# A nanobody against an ArsR family regulator

A small protein surface that mixes polar and oily groups asks two things of a binder. Buried polar atoms need partners to replace water, while nonpolar side chains need a close fit. Here that problem was posed by an ArsR family transcriptional regulator from Candidatus Woesearchaeota, and the binder was a nanobody. All structures and binding outcomes described here were computed, and none was measured.

Target sequence: MEGSNNKRTFDELREIILRDLTQSQKTINQISSETGINWKTVENHLTFLVGKGLAREIFSSKFVRIFEATEKGQAAANGGQQDNSQFEKTGEVKIG

Starting nanobody: QVQLQESGGGLVQPGGSLRLSCAASGSIFSKNVMGWYRQVPGKERELVATITPDGITFFADSARGRFTISRGNAKNTVYLQMNNLKPEDTAVYYCWSEDPRRPGGYTWGQGTQVTVSS

Predicted structure:
């Protein structure tokens, strides 16, 4: 697998997921279905977005997990649409 | 084979009420998270409410306080009671189920139209 392209792909996938999440409160399966991104990959990126304060898990049970974008996440998604630097500014930690 | 069957949609005035029903197979009903999504034309589907097999419920902000969700165990049916309906509640409402044991294991009903108009 190609390491350098994976970095840009991760950032692109997270932007897609975050934008999808700004529209409503959603399950992991709904985000996966709407974005076409694999369920496990969505879950991993949601963990990152929650850690950055861009999303929050608002309901968790052994059956379902539901997420929403935070106010910071809403702003980052809008800024990322107009200026990609806002998203990177709010996501300071490098993906590993 | 039909796994989820919705009913109960229709036309209602603002402030009115409707009760949606979703009949499911016994195995879906007893094992899966079930719930309701809705879709306004031109927008993506929006979660409205969920209910777990053991009866724990969640409501999206748009539904909280006005809608309730319940299980009719004798009929393997989930109900969405919608009260104090508003024009912005106009949408196609979809019954939905997710198998908590399998990531990506979900299914959708065909949808039922709810129209709230003055």
């Amino acid at each position: 697998m190609e390491g350098s392209n994976n970095k840009r792909t991760f950032d692109e996938l997270r932007e897609i997921i975050l934008r999808d999440l700004t529209q409503s409160q959603k399950t992991i399966n709904q985000i996966s279905s709407e974005t076409g991104i694999n369920w496990k990959t969505v879950e991993n990126h949601l963990t990152f977005l929650v850690g950055k304060g861009l999303a929050r898990e608002i309901f968790s049970s052994k059956f379902v997990r539901i997420f929403e974008a935070t106010e910071k996440g809403q702003a980052a998604a809008n800024g990322g649409q107009q200026d990609n630097s806002q998203f990177e500014k709010t996501g300071e930690v490098k993906i590993g | 084979q039909v796994q989820l069957q919705e009913s109960g949609g229709g036309l209602v005035q603002p402030g009115g009420s409707l009760r949606l029903s979703c009949a499911a197979s016994g195995s879906i009903f007893s094992k899966n998270v079930m719930g309701w999504y809705r879709q306004v034309p031109g927008k993506e589907r929006e979660l409205v409410a969920t209910i777990t097999p053991d009866g724990i419920t969640f409501f999206a902000d748009s539904a909280r306080g006005r809608f309730t969700i319940s299980r009719g165990n004798a009929k393997n049916t989930v109900y969405l009671q919608m009260n104090n309906l508003k024009p912005e509640d106009t949408a196609v409402y979809y019954c939905w189920s997710e198998d908590p044991r399998r990531p990506g294991g979900y299914t959708w009903g065909q949808g039922t139209q709810v129209t709230v108009s003055s």

Residues are numbered sequentially along each chain, without an antibody numbering scheme. Each variant was made from, and compared with, the best design up to that point, called the parent.

## CDR3 and the helical face

The first mutation was Pro103Lys, in the nanobody's CDR3. The proline had no assignable contacts, because the starting design could not be placed reliably on the target. The variant outperformed it in silico by a wide margin and became the parent. Lys103 lay against the target's helical residue Trp39. A long, positively charged side chain suits the face of an indole ring, although removing proline may also have freed the loop to take a better shape.

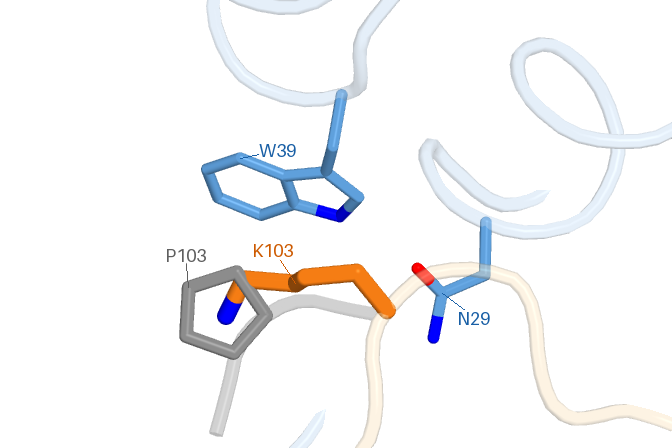
Pro103Lys near target Asn29 and Trp39, with the old side chain in gray, the new one in orange and target residues in blue. These views use one predicted model apiece and draw its polar contacts as dashes; the discussion ignores those that don't recur across predictions.

## CDR1, CDR2 and the strand face

Ile56Thr/Phe58Tyr changed two CDR2 residues. Ile56 had touched the target's Phe59, and Phe58 had rested on target Ile58 and Phe59. The pair was predicted to be helpful and was carried forward. Both new residues kept the same partners, so the contacts did not explain the gain. Hydroxyl groups may have suited the water-exposed edge of this oily patch, but neither mutation could be credited alone.

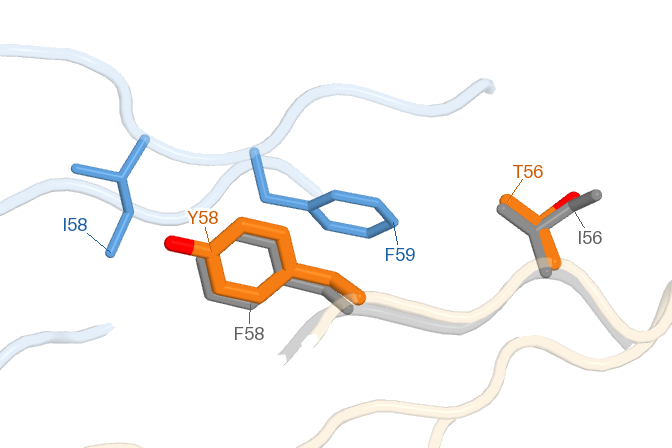
Ile56Thr/Phe58Tyr beside target Ile58 and Phe59.

Thr50Tyr/Tyr58Thr exchanged a small residue and an aromatic one within CDR2. Thr50 had contacted target Ile66, while Tyr58 covered target Ile58 and Phe59. This variant underperformed badly in silico and had no dependable binding orientation. Crowding at position 50, lost ring contact at 58, or both could have been responsible.

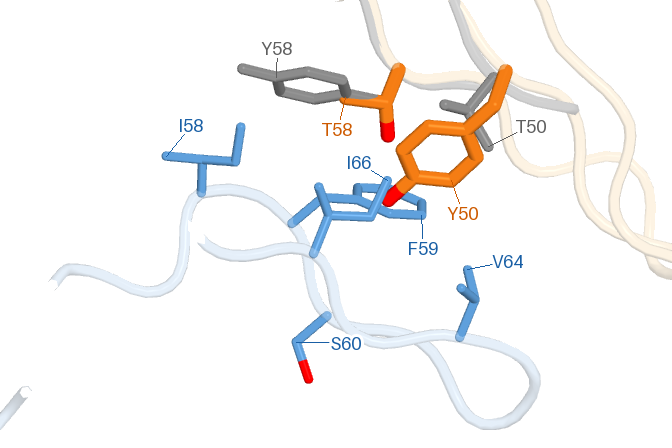
Thr50Tyr/Tyr58Thr overlaid on the parent's pose, with target Ile58, Phe59, Ser60, Val64 and Ile66.

In Val33Ser/Thr52Tyr, the CDR1 valine had met target Phe63 and Val64, and the CDR2 threonine had met Phe59 and Phe63. The prediction was strongly harmful, with no settled complex. Serine offered less nonpolar surface and tyrosine needed more room, so either might have spoiled the fit.

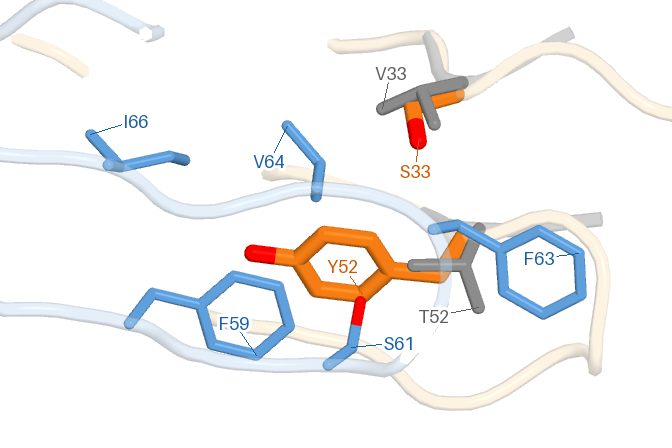
Val33Ser/Thr52Tyr overlaid on the parent's pose, with target Phe59, Ser61, Phe63, Val64 and Ile66.

Asp54Ala/Thr57Ser trimmed two CDR2 side chains. Asp54 had leaned on target Phe63, whereas Thr57 only grazed Phe59. In silico the variant underperformed the parent severely, and its placement became uncertain. Aspartate often stabilizes tight turns, so a change in loop shape was plausible, though the two mutations were not separated.

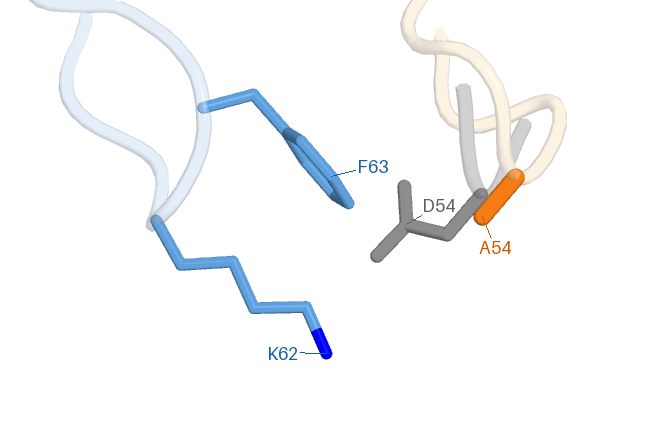
Asp54Ala overlaid on the parent's pose, near target Lys62 and Phe63.

## Around the target's Asn29 and Phe59

Glu98Pro replaced a CDR3 glutamate that had packed against and hydrogen-bonded to target Thr27 and Asn29. It was predicted to be very harmful. The nanobody adopted a different pose, in which Pro98 touched target Ile58. Proline could not reproduce the glutamate's hydrogen bonds, which had probably helped to orient the binder.

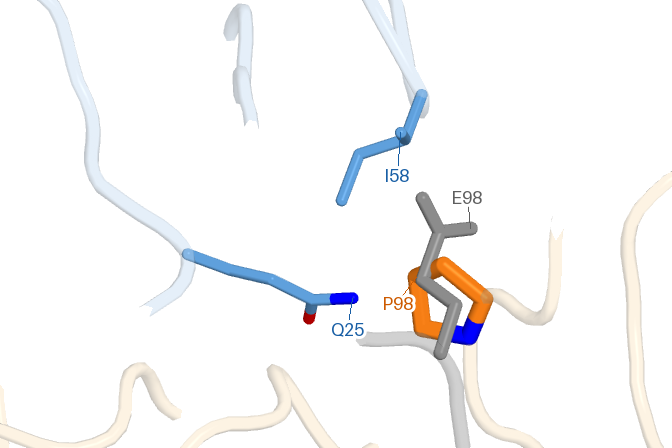
Glu98Pro with the parent overlaid on the variant's pose, showing target Gln25 and Ile58.

Tyr58Lys altered only the CDR2 ring lying on target Ile58 and Phe59. A steep underperformance followed in silico, and no trustworthy pose emerged. A flexible, charged chain was presumably a poor cover for two hydrophobic side chains.

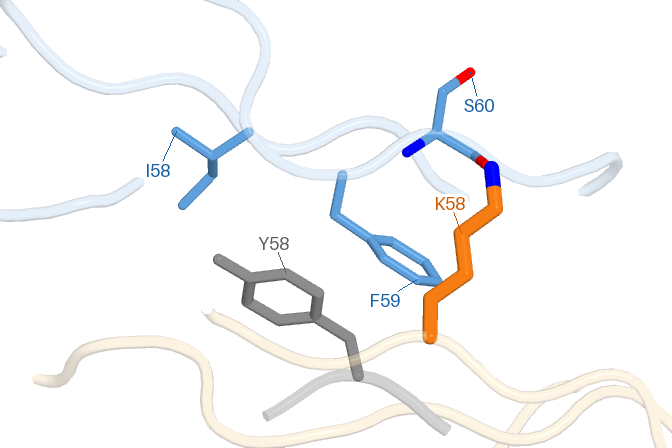
Tyr58Lys with target Ile58, Phe59 and Ser60.

Gly104His added a side chain where the CDR3 backbone had formed a hydrogen bond to target Asn29. This was predicted to do great harm, and the complex lost its definition. A backbone bond requires no particular side chain, so the imidazole may have fitted its surroundings poorly or displaced the loop.

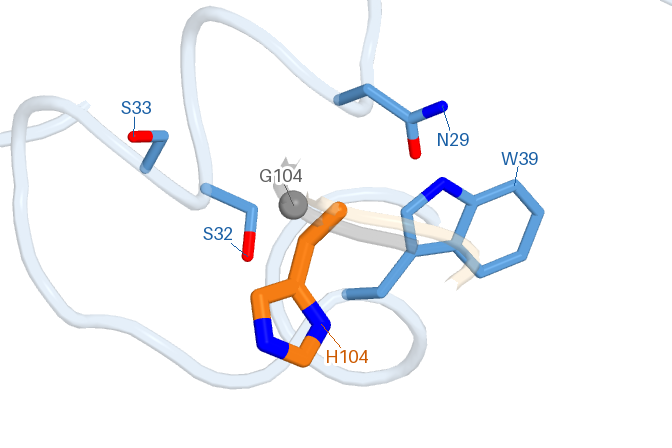
Gly104His with target Asn29, Ser32, Ser33 and Trp39.

Val33Ile/Glu98Pro enlarged the CDR1 contact with target Phe63 and Val64 and removed the CDR3 glutamate bonded to Thr27 and Asn29. The variant greatly underperformed in silico, without a credible docking arrangement. Glu98Pro had been damaging by itself, so little could be learned about isoleucine at 33.

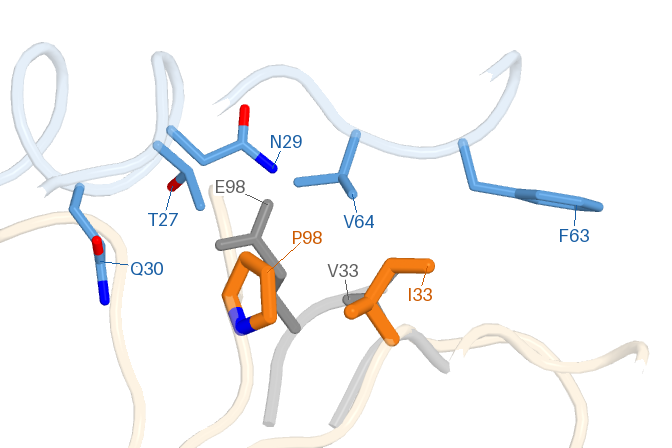
Val33Ile/Glu98Pro overlaid on the parent's pose, with target Thr27, Asn29, Gln30, Phe63 and Val64.

Thr52Ile/Thr57Phe made CDR2 more hydrophobic. Thr52 had contacted target Phe59 and Phe63, and Thr57 had brushed Phe59. The pair was predicted to be highly harmful and left the orientation unresolved. Added nonpolar bulk did not pay off even beside aromatic partners, perhaps because one or both threonines helped to shape the loop.

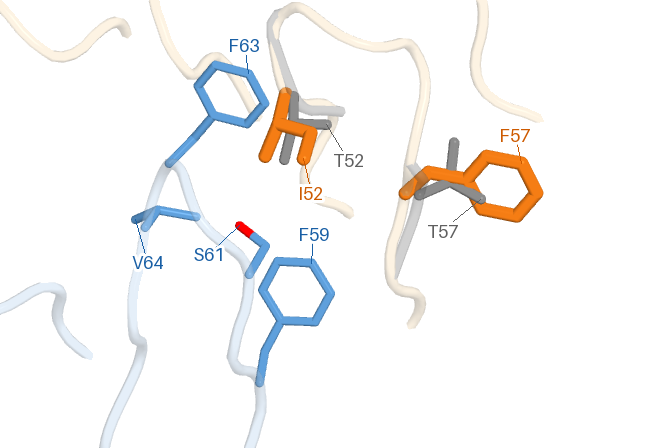
Thr52Ile/Thr57Phe overlaid on the parent's pose, with target Phe59, Ser61, Phe63 and Val64.

Tyr58Leu put an aliphatic residue in place of the nanobody's ring on target Ile58 and Phe59. It underperformed sharply in silico and could not be positioned with confidence. Together with the lysine result, this suggested that the position needed a broad, flat ring and that hydrophobicity alone was insufficient.

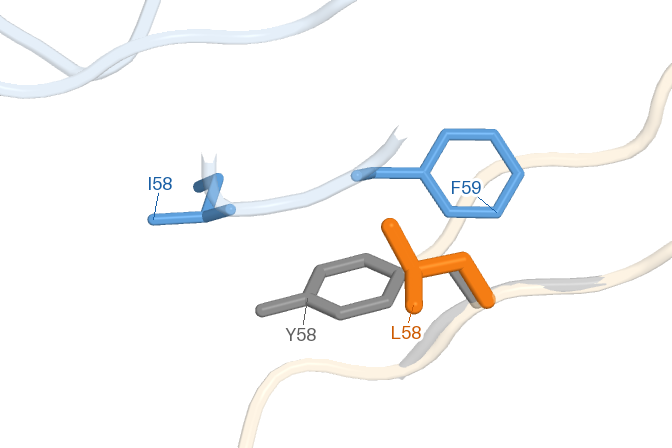
Tyr58Leu overlaid on the parent's pose, with target Ile58 and Phe59.

## The loops and their flanks

Tyr106Gly removed a CDR3 side chain that had packed against target Asn29, Gln30 and Ser33 and hydrogen-bonded to Glu34. The variant outperformed the parent in silico and replaced it. Gly106 made no persistent contact, but the nanobody's framework residue Arg45 gained a backbone-to-backbone hydrogen bond with target Gln23. Losing the ring may have let the framework settle closer, a reminder that a residue with many contacts can still hinder the overall fit.

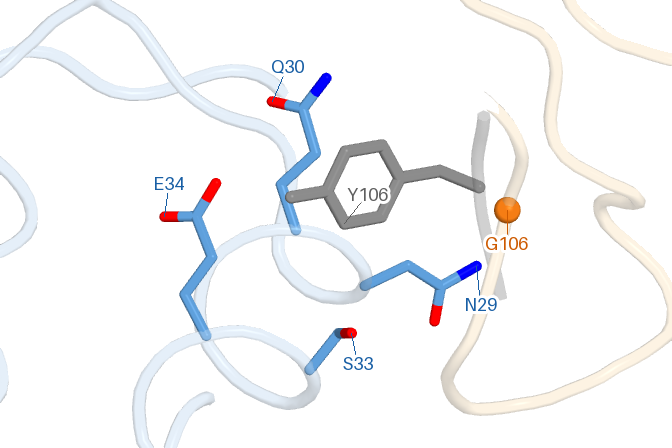
Tyr106Gly with target Asn29, Gln30, Ser33 and Glu34.

Thr57Asp introduced a charge at the CDR2 position that only skimmed target Phe59. It was predicted to be severely harmful, and no reliable pose remained. So slight a contact did not account for the result. Threonine favors extended backbone conformations and may have supported the neighboring contact residues.

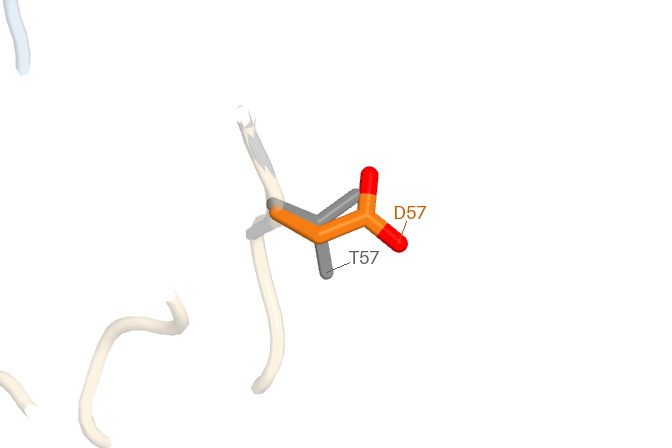
Thr57Asp overlaid on the parent's pose, with no target residue close enough to be drawn.

Glu98Met placed a side chain of similar length at the CDR3 position bonded to target Thr27 and Asn29. The variant underperformed heavily in silico, with its binding mode undetermined. Methionine lacks both the carboxylate and proline's backbone restriction, which pointed to the polar bonds as the glutamate's likely contribution.

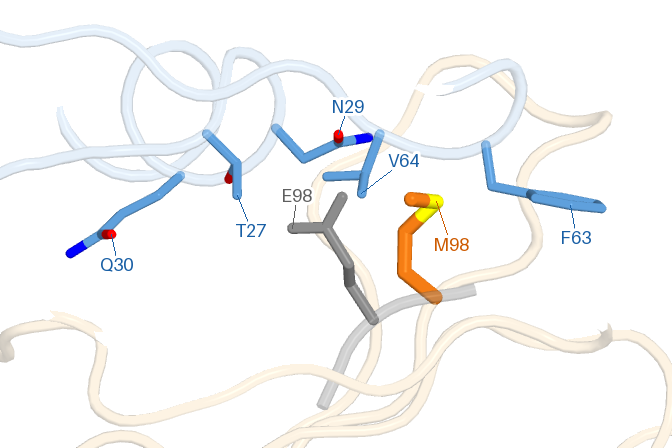
Glu98Met with target Thr27, Asn29, Gln30, Phe63 and Val64.

Val33Pro/Thr56Trp changed the CDR1 residue on target Phe63 and Val64 and the CDR2 residue on Phe59. The predicted effect was very harmful, and no convincing complex formed in the model. Proline could have distorted the CDR1 backbone, or tryptophan could have crowded the patch.

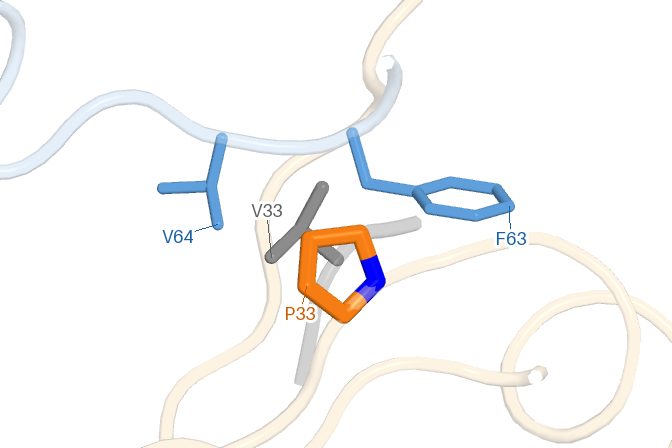
Val33Pro with target Phe63 and Val64.

Gly104Val returned to the CDR3 residue whose backbone bonded to target Asn29. It was predicted to be harmless, performing about as well as the parent, which was retained. Val104 preserved the hydrogen bond, so glycine was not essential. Valine may have fitted more easily than histidine, although histidine had been tested while the nanobody still carried Tyr106.

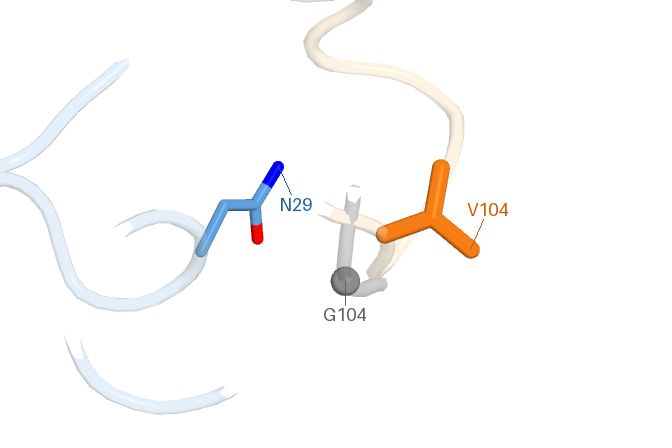
Gly104Val beside target Asn29.

## The assembled interface

The best design carried Pro103Lys/Ile56Thr/Phe58Tyr/Tyr106Gly. It far outperformed the starting nanobody in silico, and its interface was predicted with confidence.

Final nanobody: QVQLQESGGGLVQPGGSLRLSCAASGSIFSKNVMGWYRQVPGKERELVATITPDGTTYFADSARGRFTISRGNAKNTVYLQMNNLKPEDTAVYYCWSEDPRRKGGGTWGQGTQVTVSS

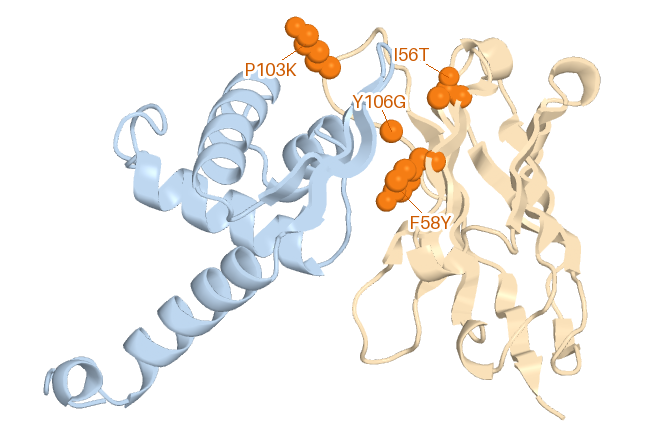
The final complex, with the target in pale blue, the nanobody in pale orange and side chains that differ from the start as orange spheres.

On the target's helical side, the predictions favored polar recognition. Nanobody Glu98 bonded to target Thr27 and Asn29, and the backbones of residues 102 and 104 also engaged Asn29. Lysine at 103, against target Trp39, was much preferred to proline. Position 104 accepted glycine or valine, and glycine was preferred to tyrosine at 106.

On the target's hydrophobic patch of Ile58, Phe59, Phe63, Val64 and Ile66, the predictions favored an aromatic ring at nanobody position 58, accompanied by the compact Val33, Thr50, Thr52, Asp54 and Thr56. Those smaller residues were changed only in pairs, so their individual requirements remained uncertain. Framework residues Tyr37, Glu44, Arg45 and Leu47 extended the interface to target Gln23 and Gln25, but were never varied.

The predictions argued against losing the carboxylate at 98 or the ring at 58, against histidine at 104 or aspartate at 57, and against the combinations that added bulk to CDR2. Overall, they favored a binder that paired precise hydrogen bonds around Asn29 with a flat ring and small side chains over the hydrophobic patch.